Nanobody binding to a plant ubiquitin-like domain

A leucine on a loop beside the target's β-sheet offers a greasy knob for a binder to close around. The target is a ubiquitin-like domain-containing protein from a flowering plant (Mesangiospermae), and the binder is a 122-residue nanobody. All structures and outcomes here are predictions, with no measurements behind them.

Target sequence: MKVFVKTLKGARFEIEVKPEDKVSDVKKIIETVQGADVYPAGQQMLIYQGKVLVDGSTLEENKVDDNSFIVVMLSKSKSPSGEGSTTSAAQATKVIFNNAAILMLI

Starting nanobody: QVQLVESGGGLVQAGGSLRLSCAASGSTFIIDNMGWYRQAPGKQRELVAVIFAAGVTDYADSVEGRSTISSDNAKNTVYLQLSSLKPEDTAVYYCNAEAHNPERPSRMYEYWGQGTQVTVSS

Modelled complex:
Amino acid sequence: MKVFVKTLKGARFEIEVKPEDKVSDVKKIIETVQGADVYPAGQQMLIYQGKVLVDGSTLEENKVDDNSFIVVMLSKSKSPSGEGSTTSAAQATKVIFNNAAILMLI
Amino acid sequence: QVQLVESGGGLVQAGGSLRLSCAASGSTFIIDNMGWYRQAPGKQRELVAVIFAAGVTDYADSVEGRSTISSDNAKNTVYLQLSSLKPEDTAVYYCNAEAHNPERPSRMYEYWGQGTQVTVSS
């Protein structure tokens, strides 16, 4: 099936995917199309209908259909983990998306 | 249909601050994200900031550190706070929303406000 990938800069491209593909597989496809220097798969965040897609889930599980739009952006994960034993583990124990802004119209 | 109404633009001196508001109204649709774009004379329209329903935000490099996007879900309103304004921030600012119809969830709908002028004098 065909899905459209949109960047926040307004660029748009399409990819061929299968309903059984995992979100992590889709990130690799995007990396191949855009280049690892622009959208490295490990730093991608994919958003569908305002929700962040989880790597281990399939497109079918997230109800992504033919001709759907997925937003790609880079997460702000940095590489502060040089080889050192810094306390970067103190921040690595959790990533909480505070669901503080839900925009809904009736 | 979704309708977007911007307010809060105007004339401000360099170094000043402004808060833009975008009120969303309508029926049938669920808003997935809202954002602000701007267009200066002779330039292409560019993203300023976006907020997703999950609470994720992102900013253009040109305004990062001096802008904040937020929402008030009780009022269906999104705000853009701009601070440390520069003459280069002079533009028409447009509210944008992307939404889906839960009966047709694959289809994305895009809506734009009328625009509000921000003018930063030196």
């Amino acid at each position: 099936m065909k899905v459209f990938v949109k960047t926040l800069k307004g660029a748009r491209f399409e990819i061929e995917v299968k309903p059984e593909d995992k979100v992590s597989d889709v990130k690799k496809i995007i990396e191949t199309v855009q280049g690892a220097d622009v959208y490295p798969a490990g730093q991608q965040m994919l958003i569908y209908q305002g929700k962040v897609l989880v790597d281990g889930s399939t497109l079918e599980e997230n109800k992504v259909d033919d001709n759907s739009f997925i937003v790609v952006m880079l997460s702000k994960s940095k590489s502060p983990s040089g080889e050192g034993s810094t306390t970067s583990a103190a921040q690595a124990t959790k990533v909480i998306f505070n669901n503080a802004a839900i925009l809904m119209l009736i | 249909q979704v309708q977007l109404v911007e307010s809060g633009g105007g004339l401000v001196q360099a170094g000043g601050s402004l808060r833009l508001s975008c009120a969303a109204s309508g029926s049938t649709f669920i808003i997935d994200n809202m954002g602000w774009y701007r267009q200066a004379p002779g330039k292409q329209r560019e993203l300023v900031a976006v907020i997703f329903a999950a609470g994720v935000t992102d900013y253009a490099d040109s305004v990062e550190g001096r802008s904040t996007i937020s929402s008030d879900n009780a009022k269906n309103t999104v705000y853009l706070q701009l601070s440390s304004l520069k003459p280069e921030d002079t533009a028409v600012y447009y509210c944008n929303a992307e939404a889906h119809n839960p009966e047709r969830p694959s289809r994305m709908y895009e809506y734009w406000g009328q625009g509000t002028q921000v003018t930063v004098s030196s």

Numbering is sequential along each chain, with no antibody scheme applied. At the start, the nanobody's framework and CDR2 cover the target's Leu8 and the neighbouring sheet residues Met45, Ile47, Val71 and Met73. CDR1 and CDR3 meet the target's Gln49, and CDR3 also reaches Lys6 and Phe69. Each step makes replacements in the running best, initially the starting nanobody, and is compared with it.

Step 1. With Ser106 to Asn in CDR3, predicted binding is essentially unchanged. The serine only grazes the target's stretch from Asp65 to Phe69, while the asparagine hydrogen-bonds to the backbone of Asp66 in a shifted pose. A bond at the rim may gain little over bonding to water. The serine stays.

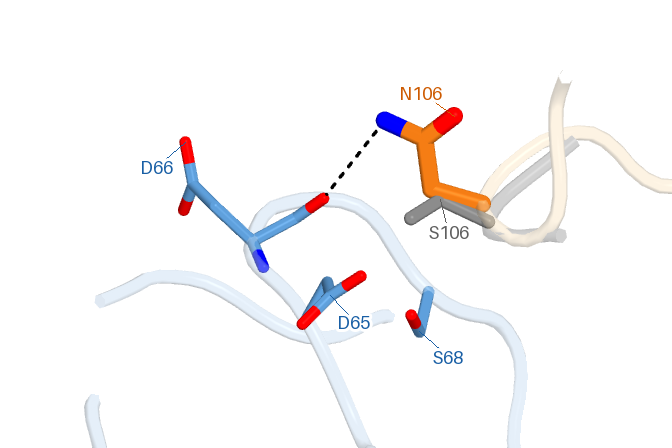
Ser106 to Asn near the target's Asp65, Asp66 and Ser68, with the old binder laid onto the new pose; in close-ups the old side chain is gray, the new one orange and target residues blue. Only one of the repeated predictions is pictured each time, with dashes for its possible hydrogen bonds; the text follows the consensus of the predictions, so the two can differ.

Step 2. Phe52 to Arg in CDR2 is predicted to be strongly destabilizing for binding. The phenylalanine rests on the target's Ile47 and Val71, and the arginine variant cannot be placed reliably on the target. Putting a charge against this nonpolar patch is the likely cost. Phe52 is kept.

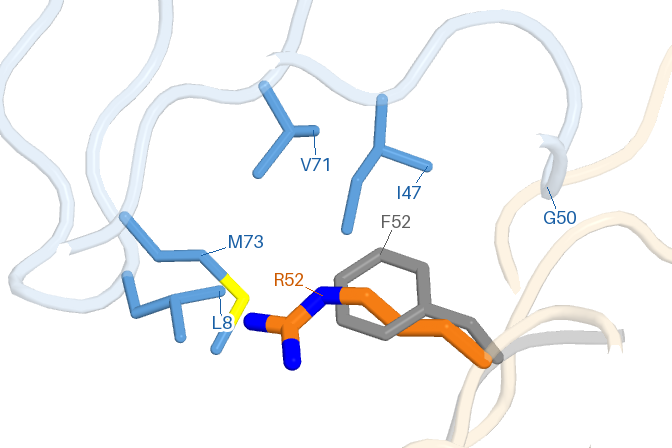
Phe52 to Arg, laid onto the earlier pose, with the target's Leu8, Ile47, Val71 and Met73.

Step 3. After Phe29 to Trp in CDR1 and Pro105 to Arg in CDR3, computed binding remains about level. Position 29 goes from no lasting contact to brushing the target's Ile106 as the pose moves. Arg105 keeps the proline's backbone hydrogen bond to the target's Gln49, adding one to the Lys63 backbone and a salt bridge with Asp65. The pair brings no net gain and is dropped.

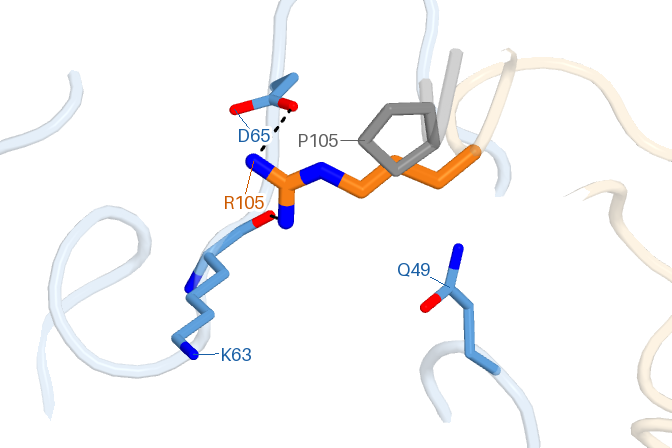
Pro105 to Arg with the target's Gln49, Lys63 and Asp65.

Step 4. With Gly55 to Tyr in CDR2, modelled binding deteriorates. The glycine has no steady contact, whereas the tyrosine lies against Ile96, Phe97 and Ala100 near the target's C-terminus. The pose shifts, and the binder's Ala54 meets the target's Lys51. Added contacts do not explain a loss, though the turn may need glycine's backbone freedom. Gly55 stays.

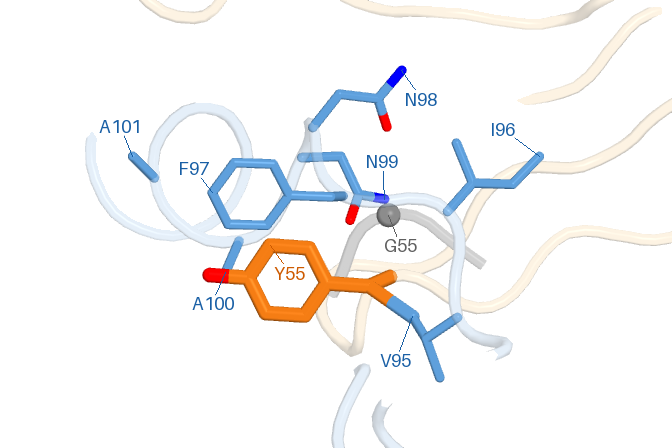
Gly55 to Tyr beside the target's segment from Val95 to Ala101.

Step 5. Phe29 to Ser leaves predicted binding much as it was. Where the phenylalanine has no regular partner, the serine skims the target's Leu103. In the altered pose, the binder's Ile30 meets Leu103 and its Asn76 meets Phe97. The aromatic ring seems dispensable, but removing it gains nothing, so the replacement is set aside.

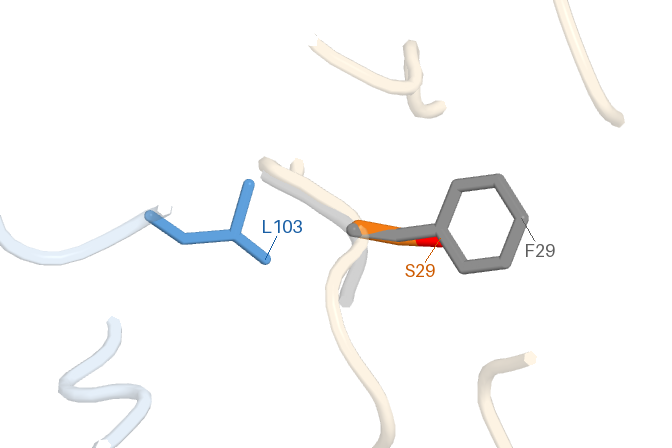
Phe29 to Ser near the target's Leu103, with the old binder laid onto the new pose.

Step 6. His100 to Arg in CDR3 is computed to be destabilizing for binding. Both side chains lie against the target's Gln49, although the pose changes. The contacts give no clear cause; a compact ring may simply fit here better than a long, charged chain. The histidine is retained.

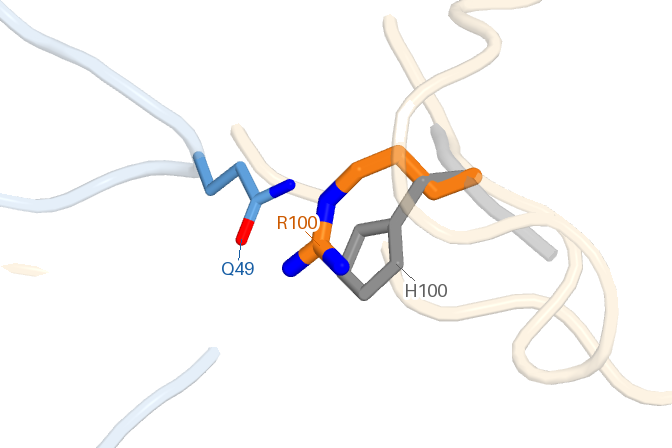
His100 to Arg at the target's Gln49, with the old binder laid onto the new pose.

Step 7. For Gly26 to Tyr with Phe29 to Trp, both in CDR1, expected binding persists about unchanged. The glycine only brushes the target's Leu105, and the phenylalanine has no steady partner. In a new pose, Tyr26 hydrogen-bonds to the target's Asn98 backbone and leans on Asn99, while Trp29 makes a backbone hydrogen bond to Asn99. The binder's Asn76 also engages Asn98. This C-terminal tail may be too mobile to reward a grip, and neither replacement is kept.

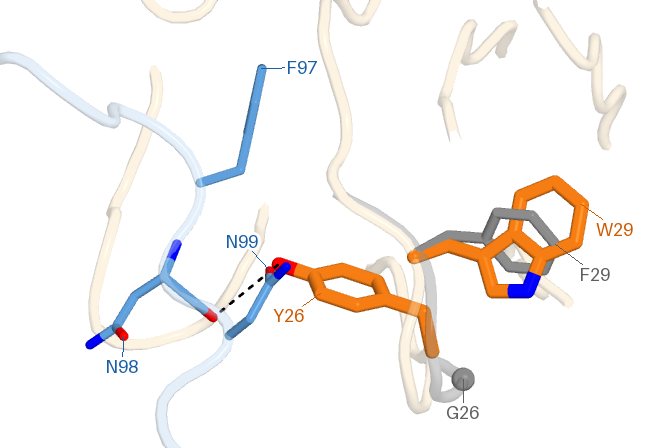
Gly26 to Tyr and Phe29 to Trp near the target's Phe97, Asn98 and Asn99, with the old binder laid onto the new pose.

Step 8. With Asp32 to Leu in CDR1, predicted binding deteriorates sharply. The aspartate sits against the target's Gln49, and with leucine no dependable pose emerges. Although similar in size and shape, leucine is nonpolar and probably suits the glutamine's surroundings poorly. Asp32 stays.

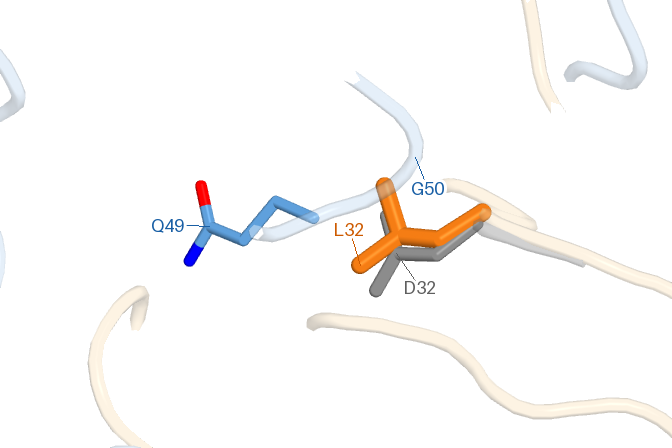
Asp32 to Leu, laid onto the earlier pose, with the target's Gln49 and Gly50.

Step 9. Val50 to Ile in CDR2 improves predicted binding. Both residues press on the target's Leu8, with some adjustment of the pose. Isoleucine keeps valine's branching and adds one carbon, which plausibly fills the space beside the leucine more snugly. This variant becomes the running best.

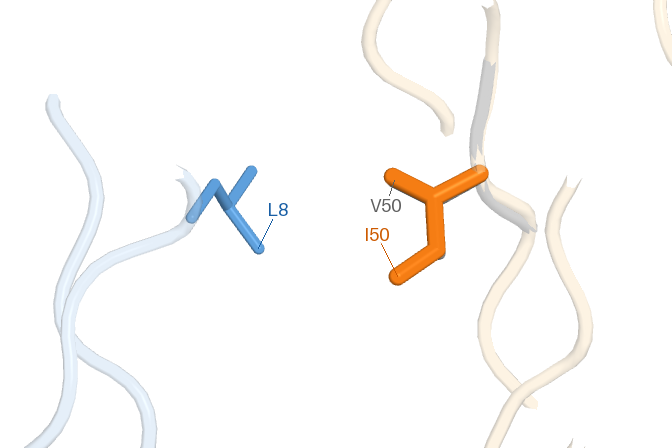
Val50 to Ile against the target's Leu8, with the old binder laid onto the new pose.

Step 10. Val56 to Tyr in CDR2 is modelled as strongly destabilizing for binding. The valine sits on the target's Met45 and Met73. The tyrosine keeps Met45 but trades Met73 for Val52, and the pose moves. The ring is probably too bulky to let CDR2 settle on the sheet. The valine remains.

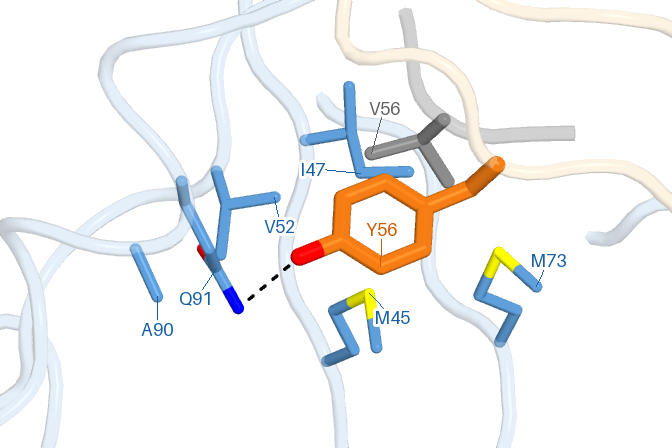
Val56 to Tyr with the target's Met45, Ile47, Val52 and Met73.

Step 11. After Ala54 to Ser in CDR2, computed binding improves. The alanine already makes a backbone-to-backbone hydrogen bond with the target's Gly50. In a shifted pose, serine keeps that bond and adds one from its hydroxyl to the same glycine's backbone. Reinforcing a bond already in place is likely to cost little flexibility. Ser54 joins Ile50 in the running best.

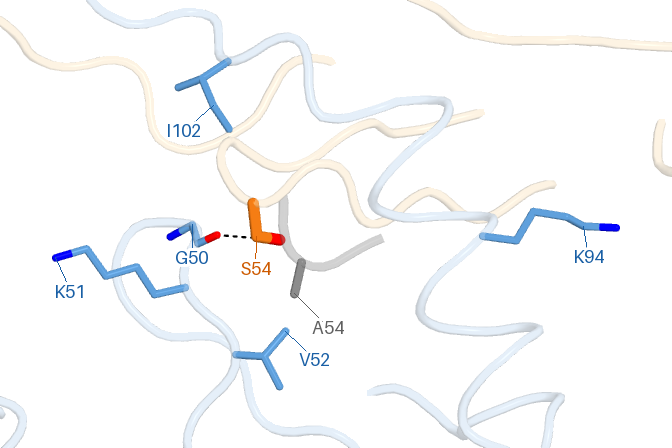
Ala54 to Ser beside the target's Gly50, Lys51 and Val52.

Step 12. With Val56 to Met, predicted binding falls far below the running best. Methionine keeps the valine's contacts with the target's Met45 and Met73 and also reaches Ile47 and Val52. The pose shifts, and the binder's Phe52 gains Met73. Broader contact does not account for the loss, but together with the tyrosine result it suggests that this position needs a short side chain. Val56 stays.

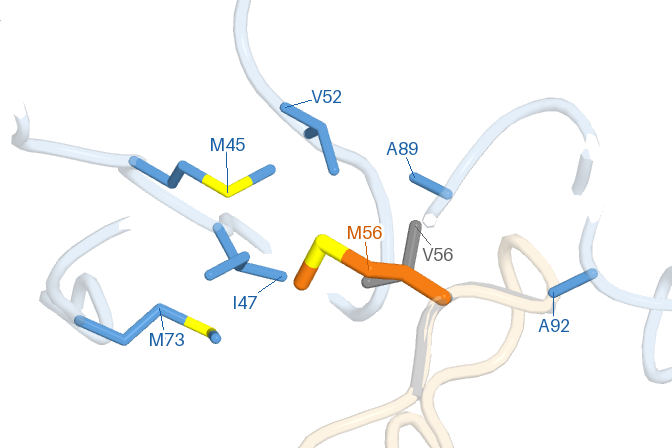
Val56 to Met with the target's Met45, Ile47, Val52 and Met73, with the old binder laid onto the new pose.

Step 13. Met34 to Ile in CDR1 together with Asp58 to Arg in CDR2 improves predicted binding. Position 34 has no steady target contact in either form. Asp58 lies on the target's Leu8 and Met73 and, by this stage, forms a salt bridge with Lys76. Arginine gives up the bridge but rests against all three and hydrogen-bonds to the Leu74 backbone. Nearby, the binder's Phe52 trades Gly50 for Met73, and its Val56 trades Met73 for Ile47. Arginine's hydrocarbon stem and polar tip may suit this mixed edge, but an indirect effect of Ile34 cannot be separated out. Both enter the running best.

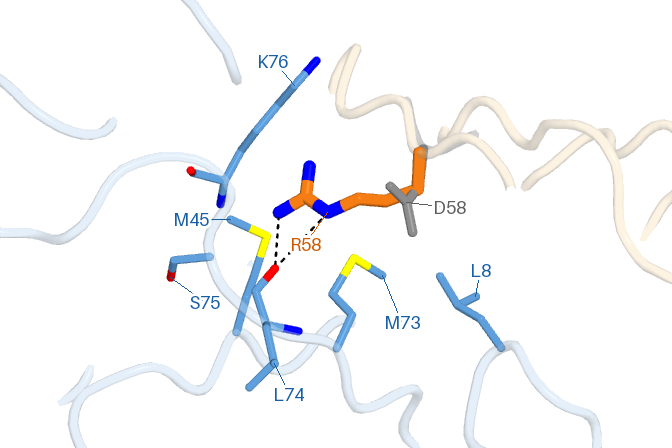
Asp58 to Arg with the target's Leu8, Met73, Leu74 and Lys76.

Step 14. Asp32 to Ser is predicted to be destabilizing for binding. Serine still touches the target's Gln49, as aspartate does, so the contacts leave the loss unexplained. Taken with the leucine result, it suggests that the carboxylate itself matters and polarity alone is not enough. The aspartate is kept.

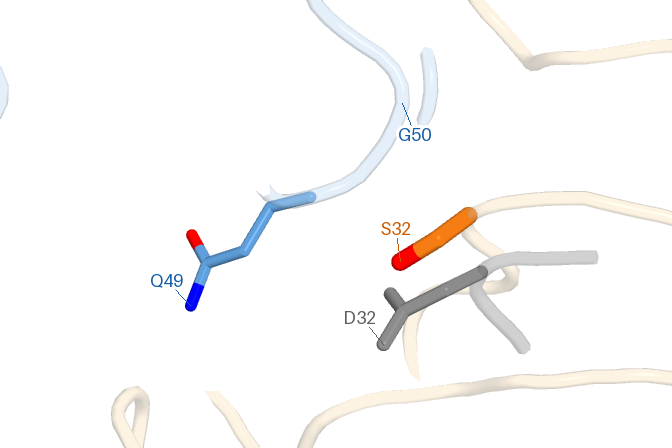
Asp32 to Ser beside the target's Gln49 and Gly50.

Step 15. After His100 to Thr, modelled binding deteriorates. Histidine sits firmly against the target's Gln49, which threonine scarcely reaches. The pose moves, and the binder's Ile31 loses the target's Ile102. Since both a longer and a shorter residue fare worse, the ring's size and shape probably matter. His100 stays.

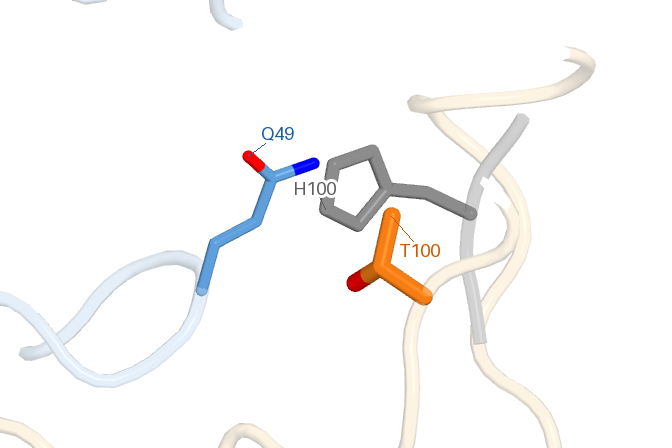
His100 to Thr at the target's Gln49.

Step 16. With Ser106 to Ala, expected binding holds steady. Both residues only skirt the target's loop from Asp65 to Ser68. As with asparagine, changing this side chain's hydrogen-bonding ability seems to matter little. The running best keeps its serine.

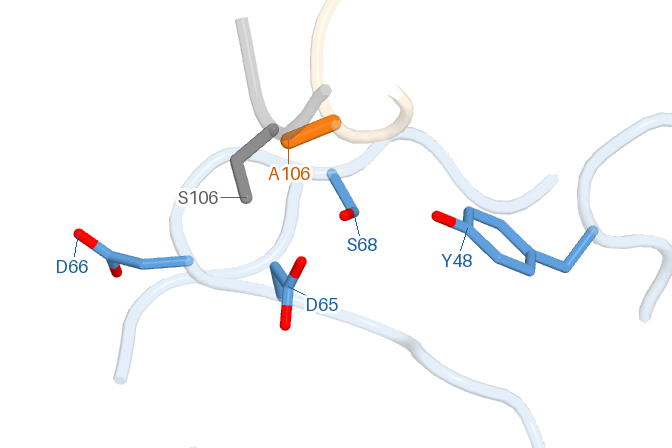
Ser106 to Ala near the target's Tyr48, Asp65, Asp66 and Ser68.

Step 17. Ala53 to Leu in CDR2 leaves predicted binding about the same. Leucine keeps the alanine's contact with the target's Gly50 and extends to Ile102, while the binder's Phe52 regains Gly50 in a shifted pose. There appears to be room here, but reaching the tail again earns nothing. The alanine remains.

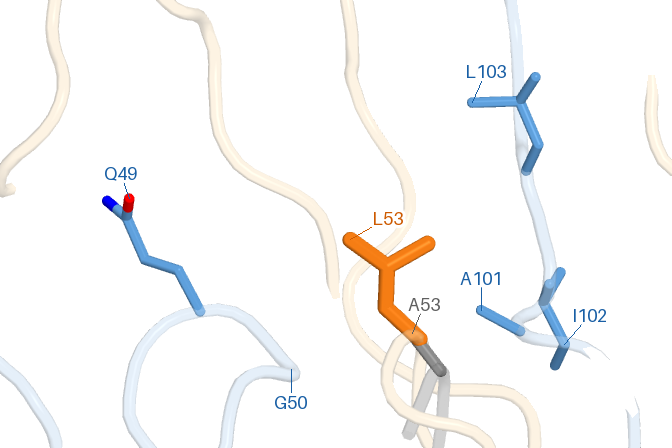
Ala53 to Leu with the target's Gln49, Gly50 and Ile102.

Step 18. Ser27 to Ile in CDR1 with Pro105 to Ile in CDR3 is computed to be roughly neutral for binding. Position 27 loses its faint touch on the target's Ile106. Ile105 preserves the backbone hydrogen bond to Gln49 and adds contact with Lys63. As the pose shifts, the binder's His100 gains a hydrogen bond to Gln49, but its Ile31 leaves Ile102 and its Ile50 leaves Leu8. Gains and losses may cancel, and neither replacement is carried forward.

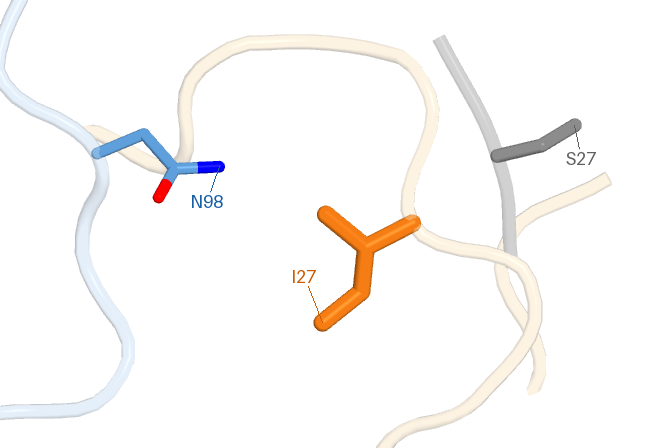
Ser27 to Ile near the target's Asn98, with the old binder laid onto the new pose.

Step 19. After Ser27 to Asp, predicted binding persists much as before. A glancing contact with the target's Ile106 gives way to one with Ile102 in a shifted pose. The position is probably too peripheral for the added charge to matter. Ser27 stays.

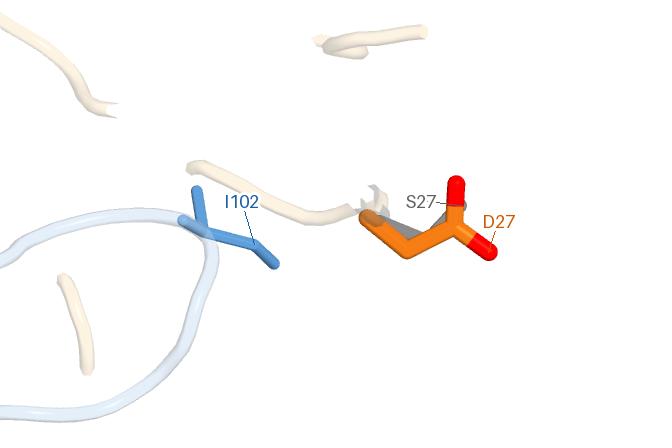
Ser27 to Asp near the target's Ile102, with the old binder laid onto the new pose.

The best design overall comes from step 13 and carries Met34 to Ile, Val50 to Ile, Ala54 to Ser and Asp58 to Arg. It is predicted to bind far better than the starting nanobody, with a confidently modelled interface.

Final nanobody: QVQLVESGGGLVQAGGSLRLSCAASGSTFIIDNIGWYRQAPGKQRELVAIIFASGVTRYADSVEGRSTISSDNAKNTVYLQLSSLKPEDTAVYYCNAEAHNPERPSRMYEYWGQGTQVTVSS

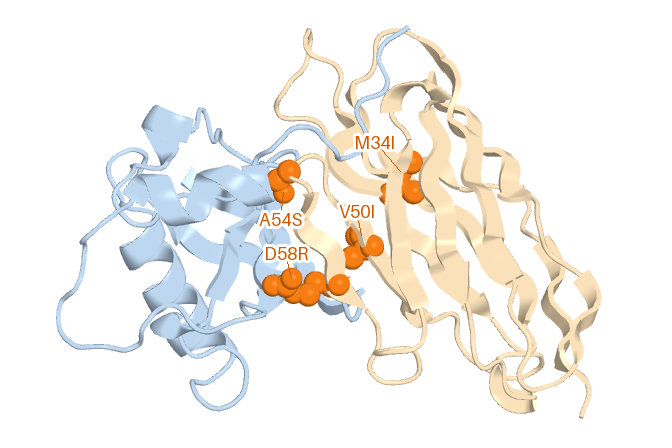
The final complex, with the target pale blue, the binder pale orange and the side chains that differ from the start as orange spheres.

The predictions favor a closely fitted hydrophobic centre, supplied mainly by CDR2. The binder's Leu47 and Ile50 meet the target's Leu8, Phe52 covers Ile47, Val71 and Met73, and the short Val56 sits on Met45 and Ile47. Arg58 spans Leu8, Met73 and Lys76 and bonds to the Leu74 backbone, though its benefit is seen only alongside Ile34.

At the target's Gln49 and Gly50, they favor specific polar partners: the binder's Asp32 and His100 against the glutamine, a backbone hydrogen bond to it from position 105, and Ser54's hydroxyl at the glycine. The final design also retains the binder's Glu98 salt bridge to Lys6 and Met108 against Phe69, neither tested by replacement.

The predictions argue against a positive charge at binder position 52, a larger residue at 56, tyrosine at 55, and giving up Asp32 or His100. Extra contacts with the target's C-terminal tail or the loop around Asp65 bring no predicted gain, so refining the fit near Leu8 and Gly50 looks more promising than widening the footprint.